Q: The target is the PH domain of human Rho guanine nucleotide exchange factor 2: KLIHDGCLLWKTATGRFKDVLVLLMTDVLVFLQEKDQKYIFPTLDKPSVVSLQNLIVRDIANQEKGMFLISAAPPEMYEVHTASRDDRSTWIRVIQQSVR

The starting nanobody is: QVQLVESGGGLVQAGGSLRLSCAASGIVYSILEYGWYRQAPGKERELVAGINLRRNFPYYADSVKGRFTISRDNAKNTVYLQMNSLKPEDTAVYYCAADTSGGTKFDYWGQGTQVTVSS

Here is the predicted structure of the unmutated complex.
């Protein structure tokens, strides 16, 4: 079931920022990219489906639009940026509510 | 099917400014991201600046933040790199790159333009 969705910027390990659509589902976060007017699973530097089990979300100090997603499955850390500070606050809240 | 042509390179004294241009042609509507890279002799090519077109979001390497600005003119399919407060360390061949695939690598590259900053 879809709980929340929105467009975020995914910061790759090489410092590039990729536009992604993020879907918060009941038990996973899903990242998608728009290509040719369709959404596909991106082939980026990390997996595009993240389990909410043991997921930690943290804001980034001195970056009001940035947050880290510290994932156990897969064991990765995602850096994503939102459109605004308020958008970040909303994402952190809804993710934390869904992890429980 | 994208071609990129850089221009605007040259010789400039330290503290000076240059503006690089990258004209894109071909199937330009497929471009998702532009990047500027540079390569000095004996060094690896490094990302200088990029711009995500859908979000109109520019980003920069730490070494150039505050001095360089990437911008674009959609009507002319041209991306620019304004380089201010230039240092001898900025001396390099500068390359424009375009990504149409959305993956981890840029798939189209220009031939490069030389920037030389004298002290």
């Amino acid at each position: 079931k879809l709980i929340h969705d929105g467009c975020l910027l995914w910061k790759t390990a090489t410092g590039r920022f990729k536009d992604v659509l993020v879907l918060l589902m009941t038990d996973v976060l899903v990242f998608l990219q728009e290509k040719d007017q369709k959404y596909i699973f991106p082939t980026l530097d990390k997996p595009s489906v993240v389990s909410l089990q043991n997921l930690i979300v943290r804001d980034i100090a001195n970056q009001e639009k940035g947050m880290f997603l510290i994932s156990a499955a897969p064991p990765e850390m995602y850096e994503v940026h939102t459109a605004s500070r308020d958008d970040r606050s909303t994402w952190i809240r809804v993710i934390q509510q869904s992890v429980r | 099917q994208v071609q990129l042509v850089e221009s605007g390179g040259g010789l400039v004294q330290a503290g000076g400014s240059l503006r690089l241009s990258c004209a894109a042609s071909g199937i330009v509507y497929s471009i998702l991201e532009y990047g500027w890279y540079r390569q000095a002799p004996g060094k690896e090519r490094e990302l200088v600046a990029g711009i995500n077109l859908r979000r109109n979001f520019p980003y920069y390497a730490d070494s150039v933040k505050g001095r360089f600005t990437i911008s674009r003119d959609n009507a002319k399919n041209t991306v620019y790199l304004q380089m201010n407060s230039l240092k001898p360390e900025d001396t390099a061949v500068y390359y424009c790159a375009a990504d149409t695939s959305g993956g981890t690598k840029f798939d189209y590259w220009g031939q490069g333009t030389q920037v030389t900053v004298s002290s």

How does it sit?

A: Every structure and binding effect here is computed, not measured. Numbering runs sequentially along each chain, without an antibody scheme. The binder's CDR3 backbone hydrogen-bonds to target Arg16, Lys18, Gln33 and Lys35, while acidic side chains from CDR1 and CDR3 pair with Arg16 and Lys18. CDR2 covers target Leu9 and Phe17 and reaches the acidic Asp19 and Glu34.

Q: Binder Glu33 and Asp99 form salt bridges with target Arg16 and Lys18, and binder Phe106 rests against Arg16. Should E33H, D99Y and F106L be avoided?

A: As a set, yes: predicted binding drops sharply, and no reliable pose emerges. Removing both acids probably leaves the target's positive pair without partners.

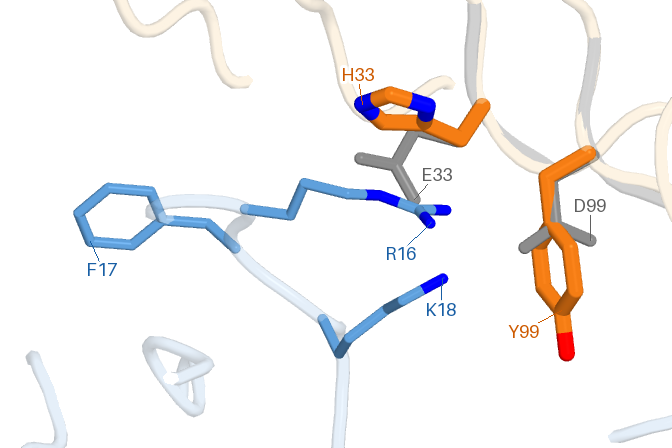
D99Y and E33H overlaid on the earlier pose, with old side chains gray, new ones orange and target Arg16, Phe17 and Lys18 blue. Dashes in these pictures mark polar contacts in a single prediction; the text goes by what most predictions agree on, which may be fewer bonds.

Q: Binder Phe57 lies against target Leu9 and Phe17; the backbones of binder Gly102 and Gly103 bond to target Gln33 and Lys18. Say what F57L, G102E and G103Y do to the interaction.

A: They loosen it greatly in the prediction, leaving the placement uncertain. Lost aromatic contact or a crowded CDR3 could be responsible.

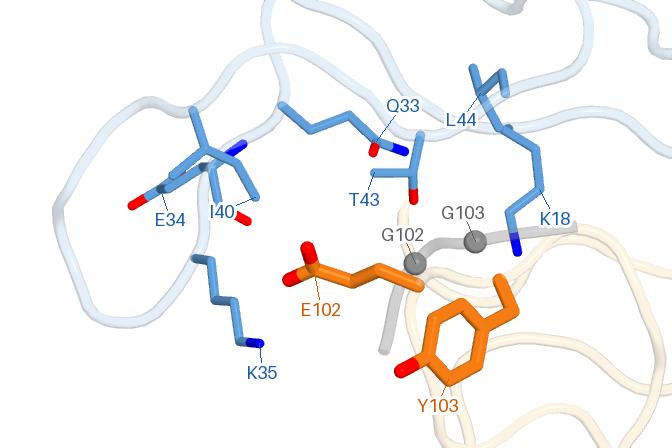
G103Y and G102E near target Lys18, Gln33 and Lys35.

Q: Back at binder Asp99 and Phe106, both facing target Arg16, do D99E and F106W reduce binding?

A: No, predicted binding increases, and this candidate becomes the working design. Glu99 keeps both salt bridges, Trp106 lies against target Arg16, and framework Leu47 now meets target Gly15. A longer acid and a broader ring may fit the arginine better, though their contributions can't be separated.

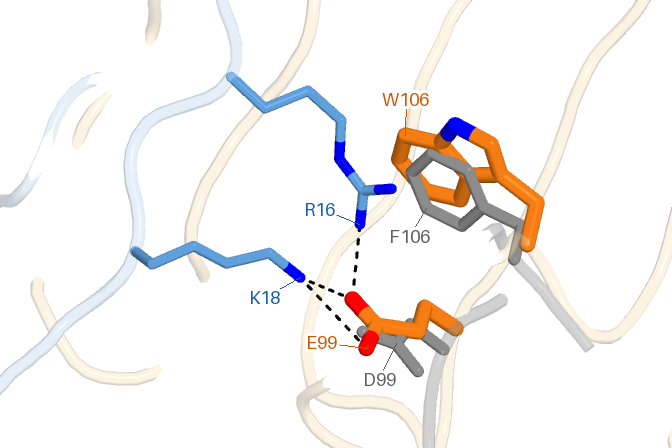
D99E and F106W beside target Arg16 and Lys18.

Q: Binder Phe57 covers target Leu9 and Phe17, and binder Tyr59 covers target Arg16 and Phe17. Would you expect F57W with Y59P to loosen the hold?

A: Yes, considerably, and the model finds no convincing pose. Proline removes a ring and a backbone hydrogen-bond donor, while tryptophan may be too large.

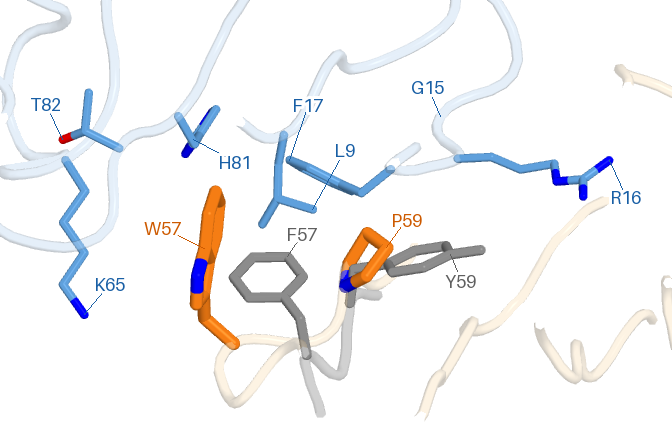
F57W and Y59P overlaid on the earlier pose, near target Leu9, Arg16 and Phe17.

Q: Binder Gly102 bonds to target Gln33, and binder Lys105 only grazes target Arg16. Quick check on G102E with K105R: gain, loss, or wash?

A: A predicted loss. Glu102 finds no lasting partner, and Arg105 stays marginal. The binder gains contacts with target Lys35, but CDR3 lets go of Leu44 and its backbone bonds to Arg16 and Lys18, suggesting a displaced loop.

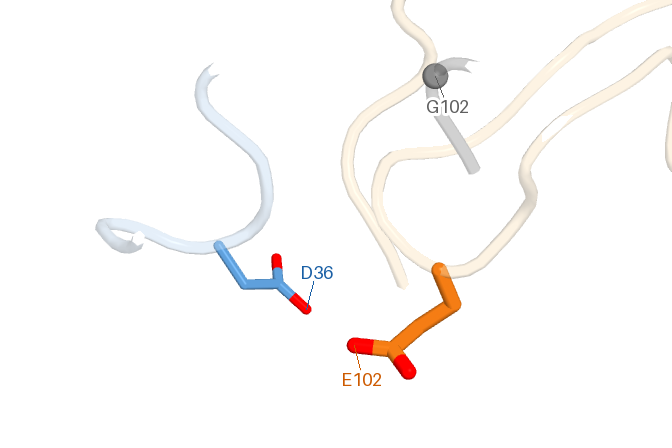
G102E near target Asp36, with the old binder overlaid on the new pose.

Q: Binder Ser30 has no stable contact, Arg55 touches target Leu9 and pairs with Asp19, and binder Gly103 bonds to target Lys18. Tell me whether S30R, R55K and G103E leave binding better or worse.

A: Better, by prediction, and all three enter the working design. Arg30 stays unengaged. Lys55 gives up the salt bridge but touches target Cys7, Leu9 and Asp19. Glu103 keeps the backbone bond and pairs with target Lys35. Binder Asn52 gains a hydrogen bond to target Asp19, while binder Arg54 loses its bridge to Glu34. No single swap can claim the gain.

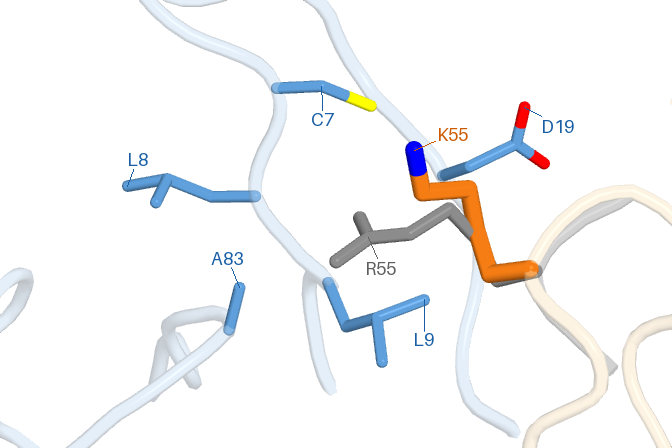
R55K beside target Cys7, Leu9 and Asp19.

Q: Binder Glu33 pairs with target Arg16 and Lys18, binder Asn52 bonds to target Phe17 and Asp19, and binder Glu103 holds target Lys18 and Lys35. Should E33D, N52S and E103L be avoided?

A: Together, yes: computed binding falls steeply, with no dependable pose. Aspartate and serine may be too short for their partners, and leucine cannot form a salt bridge.

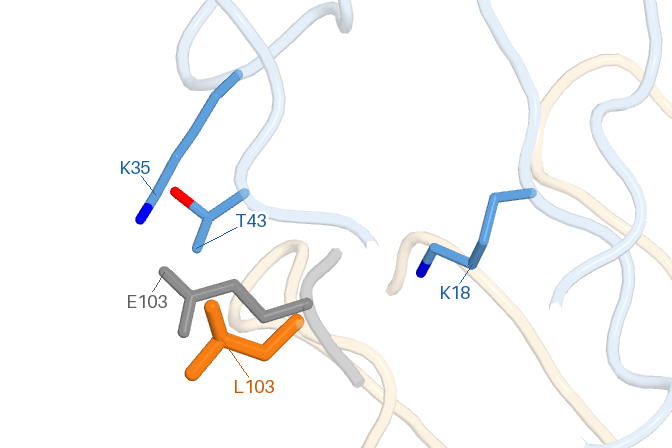
E103L near target Lys18, Lys35 and Thr43.

Q: Binder Lys55 touches target Cys7, Leu9 and Asp19, and binder Trp106 touches target Arg16. What do the reversions K55R and W106F do to the interaction?

A: They loosen it markedly in the model. Both keep their packing partners, and salt bridges return from binder Arg55 to target Asp19 and from binder Arg54 to target Glu34, though binder Asn52 loses its bond to Asp19. These contacts hardly explain so large a drop.

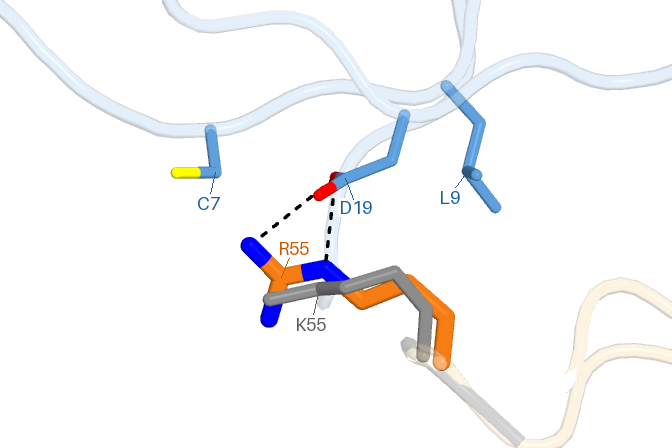
K55R beside target Cys7, Leu9 and Asp19.

Q: Binder Glu33 bridges target Arg16 and Lys18, while binder Lys105 just brushes Arg16. Do E33P and K105E reduce binding?

A: Yes, predicted binding is much reduced and the pose is unresolved. Proline removes the charge and may distort the backbone; an acid at 105 apparently cannot compensate.

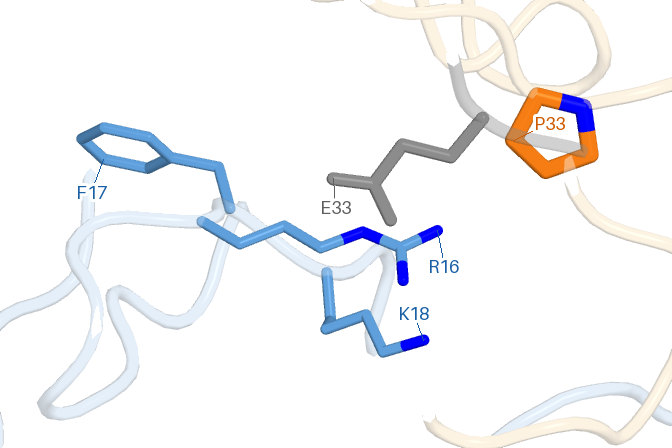
E33P near target Arg16, Phe17 and Lys18.

Q: Binder Phe57 sits on target Leu9 and Phe17, and binder Ser101 now only skims target Lys35. Would you expect F57L with S101T to weaken the hold?

A: Yes, severely; no trustworthy pose is predicted. Both candidates carrying Leu57 fare this way, hinting that the greasy patch prefers a ring, although neither isolates that swap.

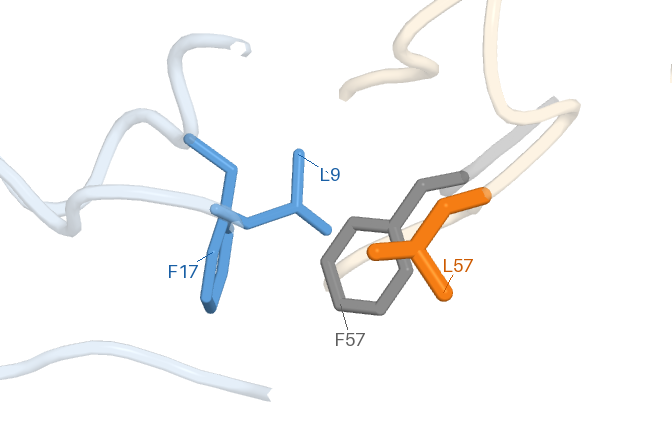
F57L beside target Leu9 and Phe17.

Q: Binder Tyr59 covers target Arg16 and Phe17, binder Gly102 bonds to target Gln33, and binder Thr104 bonds to target Arg16 and touches Leu44. Y59F, G102K and T104V: gain, loss, or wash?

A: A large predicted loss, without a settled pose. Two hydroxyls disappear, and the lysine may be repelled by this already positive surface.

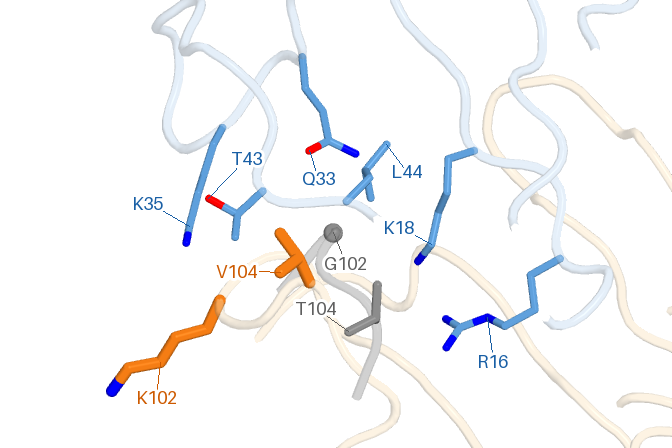
T104V and G102K overlaid on the earlier pose, near target Arg16, Gln33 and Leu44.

Q: With binder Gly102 at target Gln33 and binder Thr104 at target Arg16 and Leu44, is binding better or worse after G102N and T104V?

A: Worse, the model says. Asn102 adds hydrogen bonds to target Gln33 and the Glu34 backbone, Val104 keeps threonine's contacts, and binder Lys55 slips off target Cys7. The contacts give no clear cause; the loop may prefer glycine's flexibility or threonine's hydroxyl.

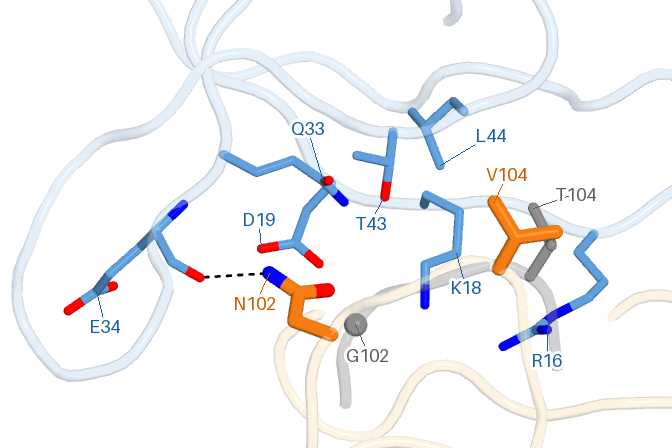
T104V and G102N near target Arg16, Gln33, Glu34 and Leu44.

Q: Binder Arg54 pairs with target Asp19, and binder Tyr59 rests on target Arg16 and Phe17. Should R54I with Y59R be avoided?

A: Yes, predicted binding plunges and no credible pose remains. Isoleucine cannot balance the target's acid, and the new arginine probably sits uncomfortably near target Arg16.

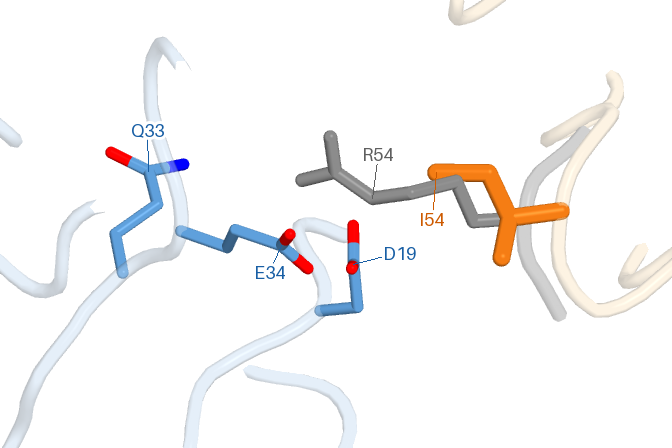
R54I overlaid on the earlier pose, near target Asp19, Gln33 and Glu34.

Q: Binder Leu32 makes no persistent contact, while binder Glu103 bonds to target Lys18 and pairs with Lys35. Say what L32I and E103G do to the interaction.

A: They tighten it in the prediction, and both join the working design. Ile32 remains unengaged; Gly103 keeps the backbone bond but loses the salt bridge, which seems dispensable. The contacts don't explain the gain, though either swap might help its loop settle.

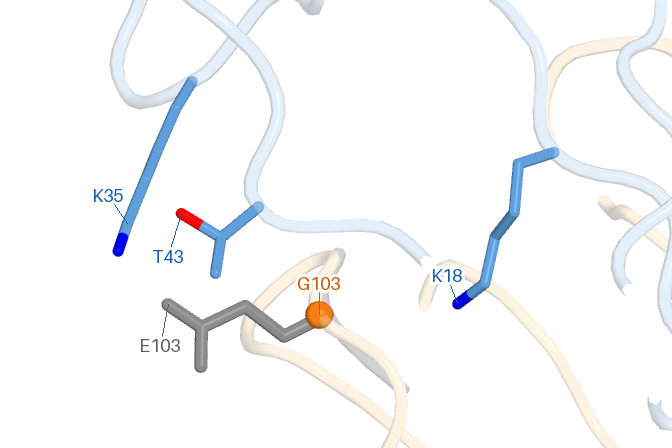
E103G near target Lys18, Lys35 and Thr43.

Q: Binder Lys55 now touches target Leu9 and Asp19, and binder Glu99 pairs with target Arg16 and Lys18. Do K55T and E99D reduce binding?

A: Yes, computed binding declines. Thr55 touches target Asp19 but misses Leu9, while Asp99 keeps both bridges. Shorter reach at either position may be the cost.

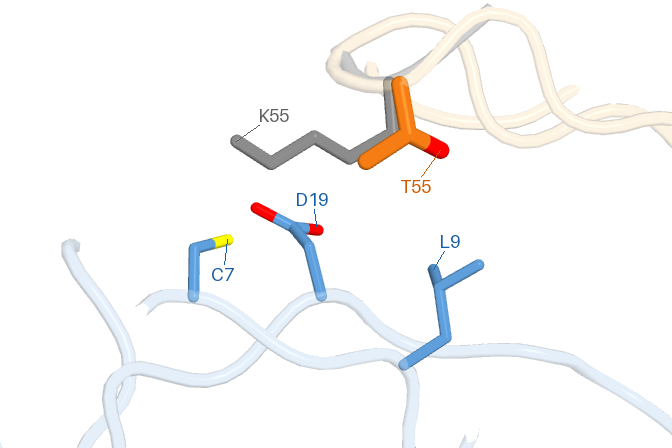
K55T near target Cys7, Leu9 and Asp19.

Q: Binder Lys55 lies on target Leu9 and Asp19; binder Ser101 and Lys105 graze target Lys35 and Arg16, respectively. Would you expect K55W, S101Q and K105D to loosen the hold?

A: Yes, it is predicted to loosen. Trp55 spreads onto target Cys7, Leu8, Thr82 and Ala83 as well, Gln101 bonds to target Lys35, and Asp105 stays marginal. The added contacts leave the loss unexplained, though removing a positive charge beside target Asp19 may matter.

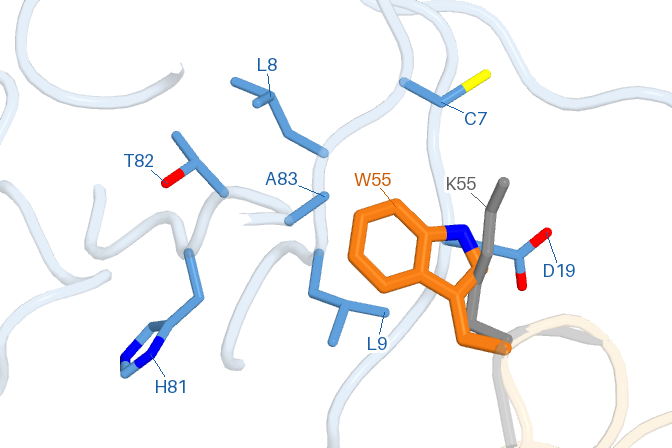
K55W among target Cys7, Leu8, Leu9, Asp19, Thr82 and Ala83.

Q: Which design comes out best?

A: The one carrying S30R, L32I, R55K, D99E and F106W. Its predicted binding is far better than the start's, with moderate confidence in the interface: QVQLVESGGGLVQAGGSLRLSCAASGIVYRIIEYGWYRQAPGKERELVAGINLRKNFPYYADSVKGRFTISRDNAKNTVYLQMNSLKPEDTAVYYCAAETSGGTKWDYWGQGTQVTVSS

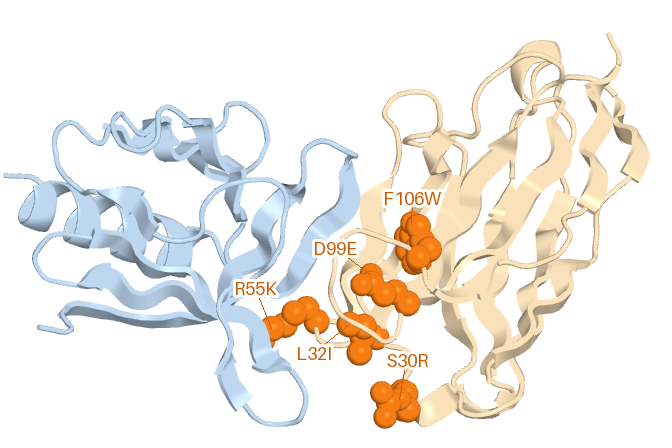
The final complex, with the target pale blue, the binder pale orange and changed side chains as orange spheres.

Q: What does this target want from a binder?

A: The predictions favor glutamates at binder positions 33 and 99 against target Arg16 and Lys18, with Trp106 alongside Arg16. In CDR2, they favor Phe57 and Tyr59 over the target's Leu9 and Phe17 patch, and Asn52, Arg54 and Lys55 around its Asp19. In CDR3, they favor Gly102, Gly103 and Thr104, whose backbones bond to target Gln33, Lys18 and Arg16.

They disfavor candidates that remove or shorten those acids, replace the CDR2 rings, introduce proline there or at 33, or add a side chain at 102. Extra contacts alone are a poor guide, and because swaps always come in groups, each single-position preference remains an inference.